# Nanobody substitutions against a bacterial four helix bundle protein

Target, a bacterial four helix bundle protein: MNFEHLDVWKRSVKLSCEIYKSTANLKDYGFRDQLTRSALSVPSNIAEGVCRESFKEKSRFIDIARASLGEARTQIYIGDEIGYLPKGISQVWVLETKELAAMLTSLKNRFDSA

Starting nanobody binder, numbered sequentially rather than by an antibody scheme: EVQLVESGGGLVQPGRSLTLSCAASGFTVSNYGNGWYRQAPGKQRELVAAILGDRTAYADSVKGRFTISRDNAKNSIYLQMNSLRPEDTALYYCAINLPVGVAPGSRHYVYYWGQGTQVTVSS

In silico complex, binder last:
Amino acid sequence: MNFEHLDVWKRSVKLSCEIYKSTANLKDYGFRDQLTRSALSVPSNIAEGVCRESFKEKSRFIDIARASLGEARTQIYIGDEIGYLPKGISQVWVLETKELAAMLTSLKNRFDSA
Amino acid sequence: EVQLVESGGGLVQPGRSLTLSCAASGFTVSNYGNGWYRQAPGKQRELVAAILGDRTAYADSVKGRFTISRDNAKNSIYLQMNSLRPEDTALYYCAINLPVGVAPGSRHYVYYWGQGTQVTVSS
Repeated sequence: MNFEHLDVWKRSVKLSCEIYKSTANLKDYGFRDQLTRSALSVPSNIAEGVCRESFKEKSRFIDIARASLGEARTQIYIGDEIGYLPKGISQVWVLETKELAAMLTSLKNRFDSA
Repeated sequence: EVQLVESGGGLVQPGRSLTLSCAASGFTVSNYGNGWYRQAPGKQRELVAAILGDRTAYADSVKGRFTISRDNAKNSIYLQMNSLRPEDTALYYCAINLPVGVAPGSRHYVYYWGQGTQVTVSS
């Protein structure tokens, strides 16, 4: 169980925590719940993928984590557009989701090659 | 009472450097997202740089030339502007966003702005 040492896991946990804290007062509970769930799913699926025995299953869960980043990034763009999220914070998060997605692509390729 | 005071603007030649400062009172800068914005004549206000925790973001037009930083002991935010160009000419604002709870479909943050500091880059 070495996922705690992965930078991609650590950074995705930090991103999820930031999103929870920044949206705690948001009264559109539907939007808040979707965004926090999408962000939380990223480190959750990384950890589950690492814990799976077969490399095929490891790769499958890394792919799910990467898709969750796409969902979160979309919701961040929407939140910025509709005034739920401030532009500076939104841009910081968008950049982080892109970097995390690239890191997950690299990790998935390692599992696919095993 | 939340107050943000910008300083450090001026008239400089292209290629020179300037450091903008934003002194904050009435809140702790490390607890919130902070940013520098600018507005050139006839243009919309645009984000220049943002800082949240230890993460930063920059507008494409300033990436590699500008650096945002925070000094928690002085409760201040800085913008180091290197290799200045005439197109950087603008009124520069320090801003902080505070989340607020309002009805769905409404804005859920408020910005506090300083009065701005003018940067003019002229050959």

Every structure and outcome here comes from computational prediction, and none from measurement.

## The CDR3 and CDR1 loops

Step 1. What happens when the binder's Gly105, in CDR3, changes to Phe?

Result: The variant greatly underperforms the starting design in silico. Gly105 makes a backbone hydrogen bond to target Tyr84, whereas the Phe variant has no reliable pose. The loop may need glycine's flexibility or small size. The start remains the template, the best design so far, on which each step builds.

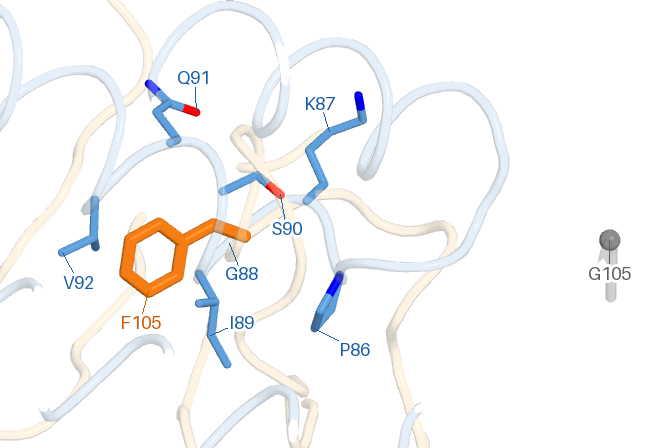
Gly105 to Phe overlaid on the earlier pose, with the old side chain gray, the new one orange and target Pro86 through Val92 blue. These views use one predicted model apiece and draw its polar contacts as dashes; a bond that most other predictions lack is treated as absent in the text.

Step 2. How does binder Arg107 to His, in the same loop, fare?

Result: It underperforms in silico and is dropped. Arg107 only grazes target Gly83, yet with His the binder cannot be placed confidently. So faint a contact does not explain the loss.

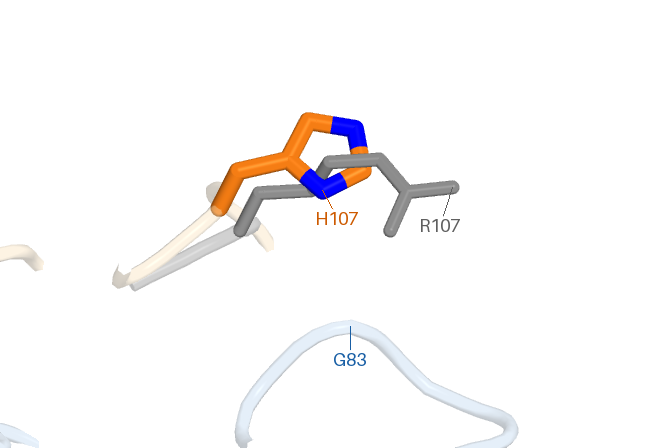
Arg107 to His beside target Gly83.

Step 3. Does binder Val100 to Ile, a slight enlargement in CDR3, matter?

Result: The variant roughly matches the template in silico, so Val stays. Neither side chain holds steady contact with the target, which probably leaves the extra carbon nothing to do.

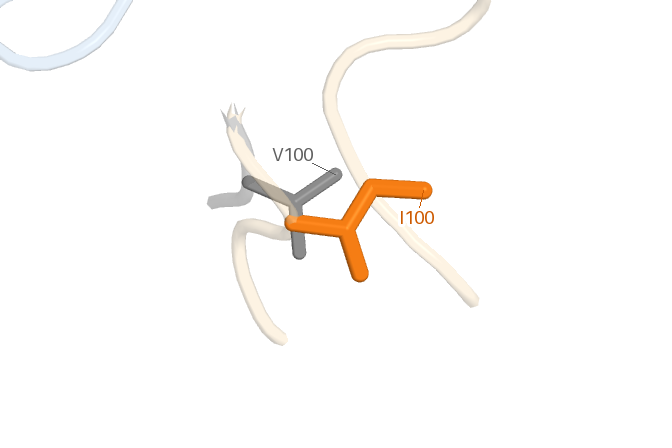
Val100 to Ile, with no target residue close enough to draw.

Step 4. What about Gly33 to Tyr in the binder's CDR1?

Result: In silico, it underperforms by a wide margin and is set aside. Gly33 lightly touches target Ile89, and Tyr leaves the docking uncertain. There may be no room for a ring here.

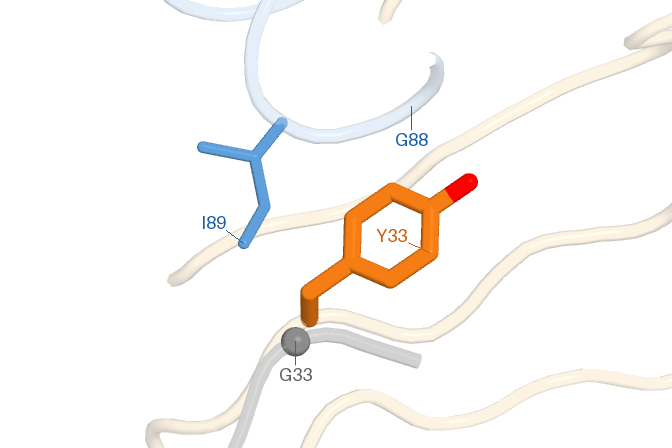
Gly33 to Tyr near target Gly88 and Ile89.

Step 5. What follows from binder Tyr109 to Ala, which removes a ring from CDR3?

Result: This substitution outperforms the template in silico and is carried forward. Tyr109 rests against target Gly83 through Pro86. Ala still packs against target Leu85 and Pro86 and adds a main-chain hydrogen bond with Gly83, suggesting that a smaller residue lets the backbones meet.

Nearby, binder His108 trades packing on target Leu26 for Gly83. Binder Pro104 loses contact with target Asp28, and binder Gly105 loses its bond to target Tyr84.

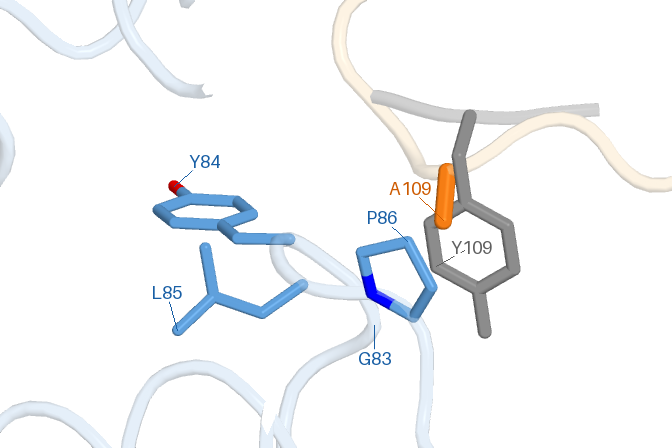
Tyr109 to Ala against target Gly83, Tyr84, Leu85 and Pro86.

Step 6. With Ala109 in place, what does binder Val100 to Tyr do?

Result: It performs about level in silico, and the template stands. Val100 now skims target Ser22, Thr23, Asn25 and Leu26, while Tyr skims Lys21 and Asn25. Binder His108 also stops packing against target Gly83. Neither Val nor Tyr appears to contribute much.

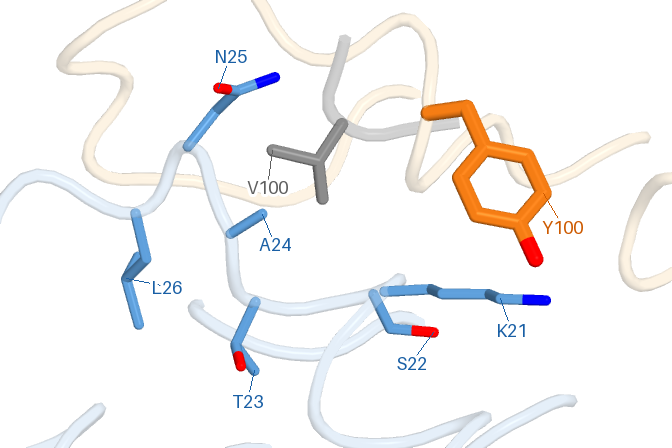
Val100 to Tyr near target Lys21 through Leu26.

Step 7. How does binder Gly33 to Tyr behave on this template?

Result: It again underperforms heavily in silico, so Gly stays. The light touch on target Ile89 gives way to an unresolved pose, so the CDR3 change has apparently opened no space here.

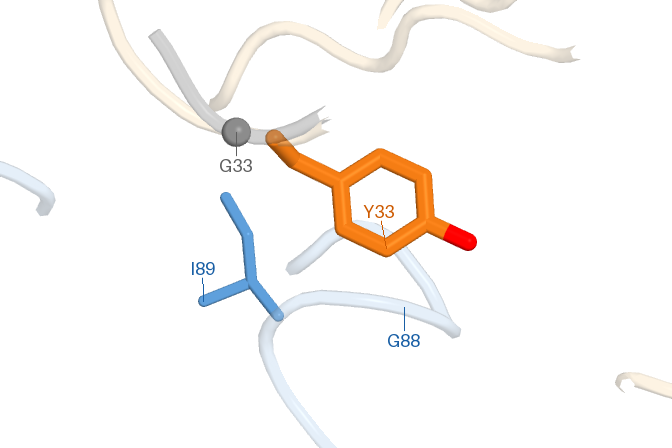
Gly33 to Tyr beside target Gly88 and Ile89.

Step 8. What is the effect of Gly101 to Asn in the binder's CDR3?

Result: The variant strongly underperforms in silico and is discarded. Gly101 just reaches target Asn25, and no dependable complex emerges with the substitution. That contact explains little, though the loop may use a backbone shape that favors glycine.

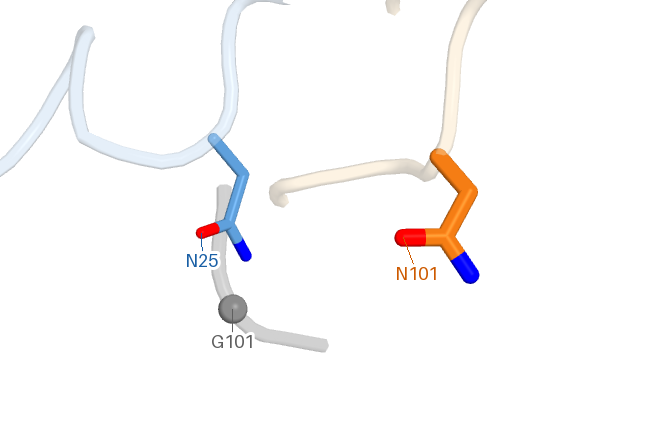
Gly101 to Asn overlaid on the earlier pose, near target Asn25.

## CDR2 and the base of CDR3

Step 9. How does the binder respond to Ala57 to His in CDR2?

Result: It underperforms sharply in silico, and Ala is retained. Ala57 sits against Gln91 and Val92 on a target helix, while His yields no convincing placement. A ring probably cannot fit where the methyl group does.

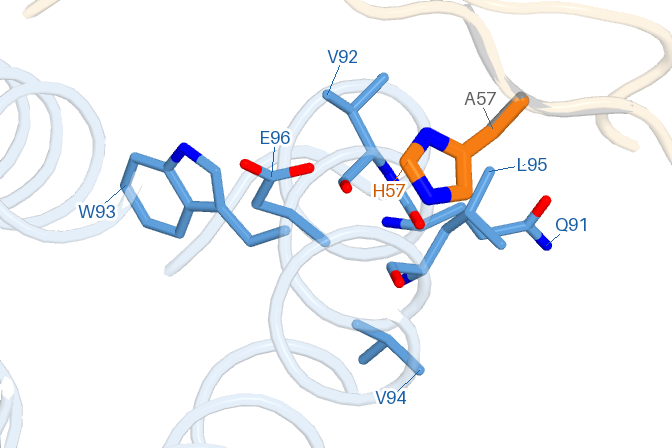
Ala57 to His overlaid on the earlier pose, with target Gln91 through Glu96.

Step 10. Binder Tyr111 to Trp exchanges one CDR3 aromatic for another. What happens?

Result: Trp greatly underperforms Tyr in silico and is not kept. Tyr111 lies against target Pro86 and hydrogen bonds to the backbone of target Lys87. With Trp the pose is uncertain, perhaps because the ring is larger and lacks the hydroxyl.

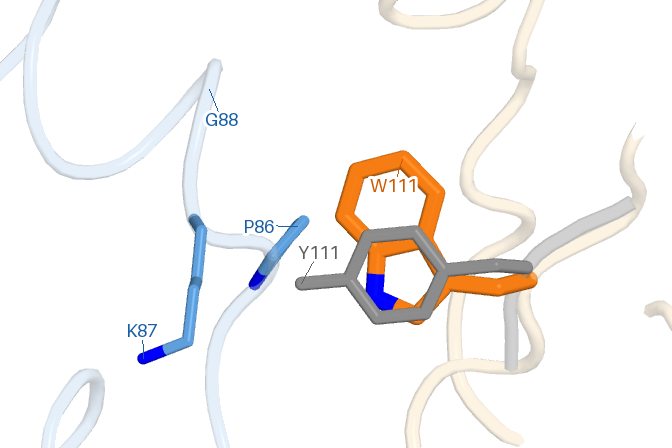
Tyr111 to Trp with target Pro86, Lys87 and Gly88.

Step 11. What comes of binder Arg55 to Lys in CDR2?

Result: In silico it underperforms severely, so Arg remains. Arg55 contacts target Lys14, Val92 and Glu96 and forms salt bridges with Glu18 and Glu96. Lys gives no trustworthy pose, which suggests that positive charge alone is not enough.

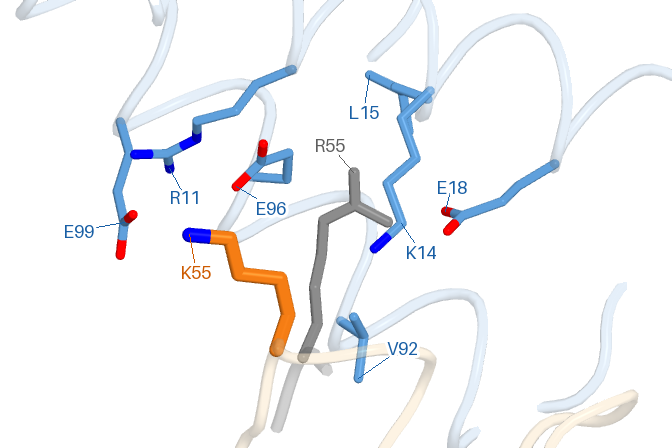
Arg55 to Lys among target Lys14, Glu18, Val92 and Glu96.

Step 12. Does binder Leu52 to Ile, a swap of isomers in CDR2, change anything?

Result: The variant underperforms by a large margin in silico and is dropped. Leu52 nestles against target Ile89 and Trp93, but the Ile variant cannot be docked reliably. Branching closer to the backbone may spoil the fit to this hydrophobic patch.

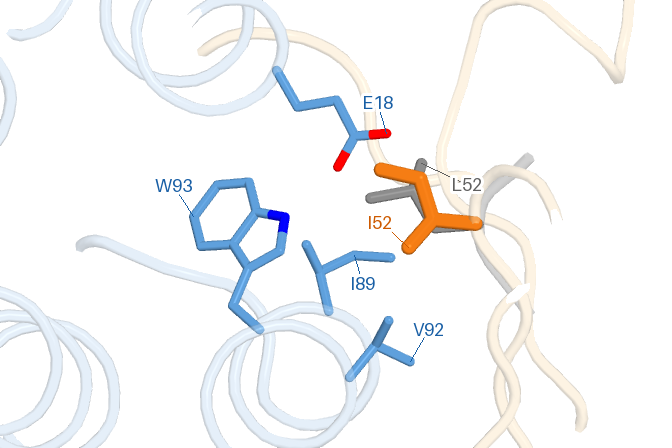
Leu52 to Ile near target Ile89, Val92 and Trp93.

Step 13. How does binder Asn97 to Glu, at the base of CDR3, compare?

Result: It far outperforms the template in silico and takes its place. Asn97 leans on target Pro86 and Ile89. Glu packs against target Pro86 and Gly88 and hydrogen bonds to the backbone of Gly88 and Ile89. Binder Pro99 also gains packing against target Pro86 and Ile89.

Target Gly88 and Ile89 lie at the start of a helix, where backbone NH groups lack helical partners. The longer, negatively charged Glu plausibly reaches in and caps them.

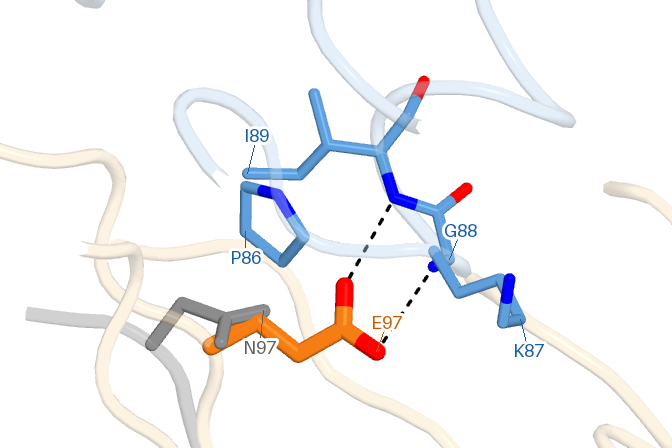
Asn97 to Glu with target Pro86, Lys87, Gly88 and Ile89.

Step 14. Next door, what does binder Leu98 to Trp do?

Result: The two are about even in silico, and Leu stays. Either residue merely brushes target Pro86, so the added bulk seems unused. Binder Glu97 gains packing against target Ile89, while binder Val100 loses a main-chain hydrogen bond that the template makes with target Tyr84.

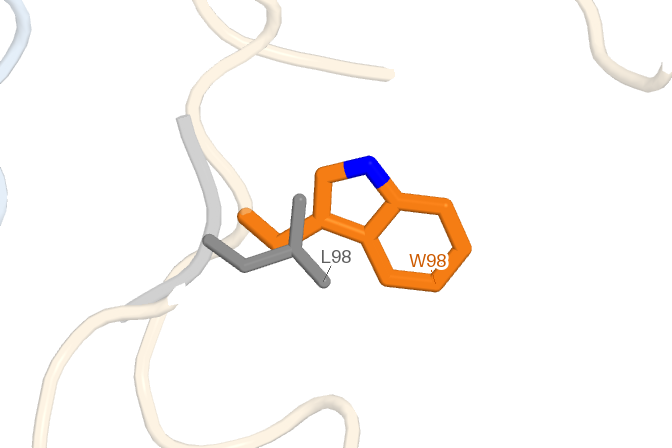
Leu98 to Trp, with no target residue close enough to draw.

## The target's helical face and adjoining loops

Step 15. Back in CDR2, how does binder Arg55 to Val fare?

Result: It underperforms heavily in silico and is set aside. In this template, Arg55 keeps its packing and salt bridges and also hydrogen bonds to the backbone of target Arg11. Val gives no settled pose and may be too short to reach the same surface.

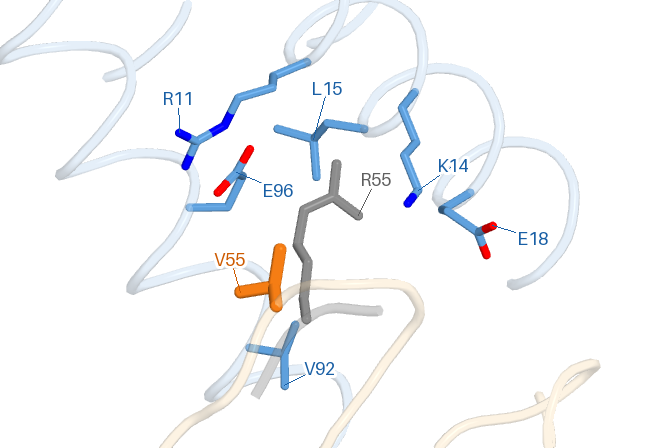
Arg55 to Val with target Arg11, Glu18, Val92 and Glu96.

Step 16. And what of binder Arg55 to Leu?

Result: Leu roughly ties with Arg in silico, leaving the template unchanged. It gives up the salt bridges, the hydrogen bond and the contact with target Lys14, but still packs against target Val92 and Glu96. Given Lys and Val, the shape of that packing may matter more than charge.

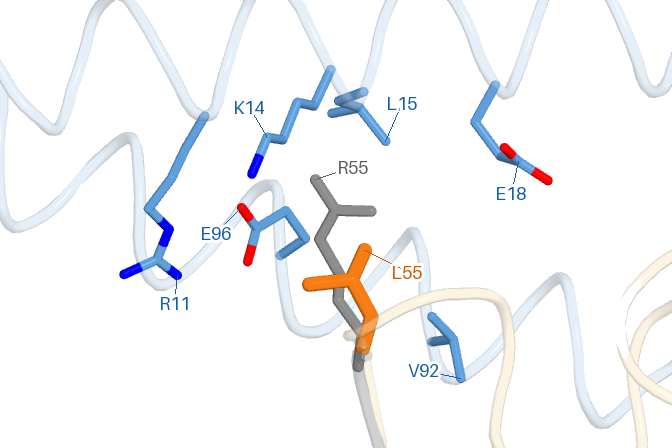
Arg55 to Leu with target Lys14, Glu18, Val92 and Glu96.

Step 17. What does Gly33 to Trp do in the binder's CDR1?

Result: This variant greatly underperforms in silico and is discarded. Gly33 sits just within reach of target Ile89, and Trp, like Tyr, leaves the complex unresolved. Crowding is the likely cause.

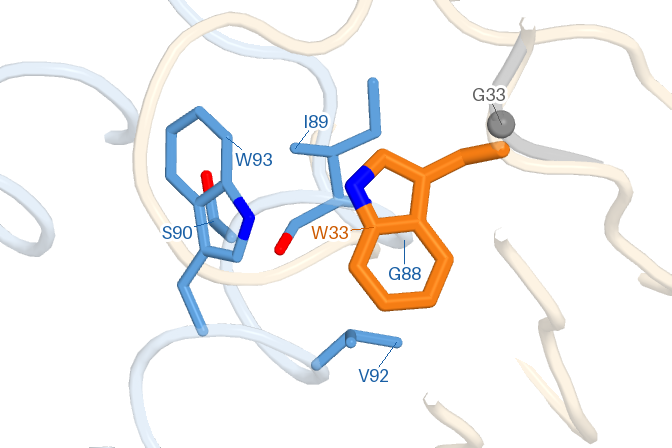
Gly33 to Trp overlaid on the earlier pose, near target Gly88, Ile89 and Trp93.

Step 18. What happens with binder Val100 to Gly, which removes a CDR3 side chain?

Result: Gly outperforms Val in silico and joins the template. By now Val100 packs against target Leu26 and Tyr84, with a main-chain hydrogen bond to Tyr84. Gly loses the packing, keeps that bond and adds one to the backbone of target Leu26. Since Ile and Tyr make little difference on earlier templates, backbone access may count for more than bulk.

In CDR2, binder Arg55 gains packing against target Glu18. Like charges also draw close: binder Asp54 to target Glu18, and binder Arg55 to target Arg11.

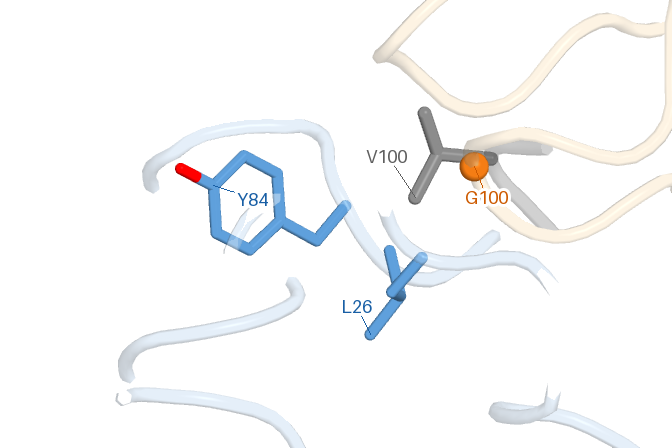
Val100 to Gly with target Leu26 and Tyr84.

Step 19. How does binder Ala57 to Arg, in CDR2, turn out?

Result: In silico it strongly underperforms, so Ala stays. The packing against target Gln91 and Val92 gives way to an uncertain pose. As with His, the side chain is probably too large.

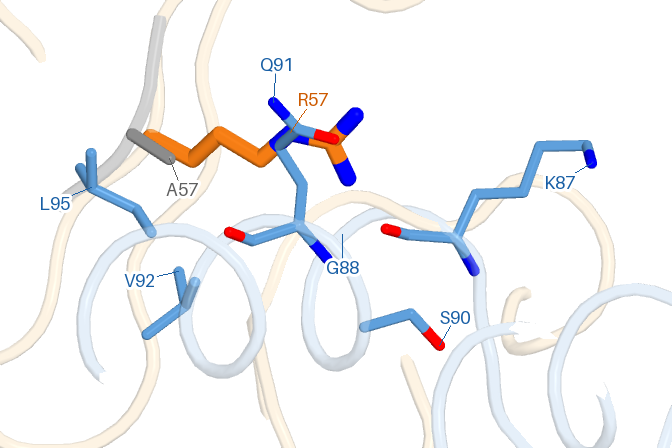
Ala57 to Arg overlaid on the earlier pose, near target Gln91, Val92 and Leu95.

## The whole interface

The best design combines Tyr109 to Ala, Asn97 to Glu and Val100 to Gly. It far outperforms the start in silico, and its interface is predicted with confidence.

Final sequence: EVQLVESGGGLVQPGRSLTLSCAASGFTVSNYGNGWYRQAPGKQRELVAAILGDRTAYADSVKGRFTISRDNAKNSIYLQMNSLRPEDTALYYCAIELPGGVAPGSRHAVYYWGQGTQVTVSS

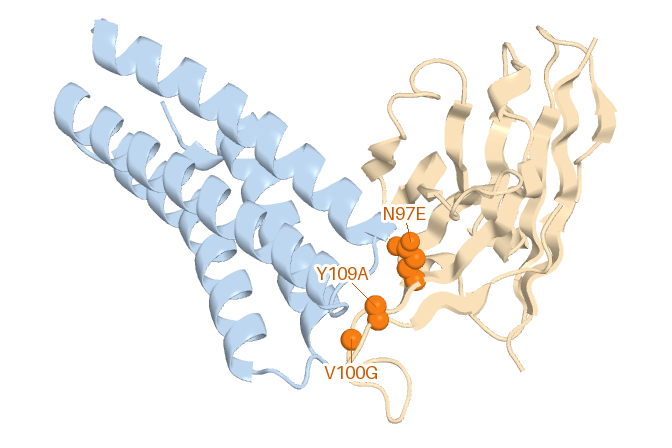
The final complex, with the target pale blue, the binder pale orange and side chains that differ from the start as orange spheres.

In CDR3, the predictions favor hydrogen bonds to the target's backbone. Binder Glu97 meets target Gly88 and Ile89, and binder Tyr111 meets target Lys87. Small residues at binder positions 100 and 109 pair their own backbones with target Leu26, Tyr84 and Gly83, while binder Pro99 packs against target Pro86 and Ile89.

In CDR2, they favor side chains of matching shape: Leu52 against target Ile89 and Trp93, small Ala57 against target Gln91 and Val92, and Arg or Leu at position 55 against target Val92 and Glu96.

They disfavor large side chains at binder positions 33 and 57, along with Val55, Asn101, Phe105 and His107. Even the conservative-looking Ile52, Lys55 and Trp111 are predicted to cost the binder heavily.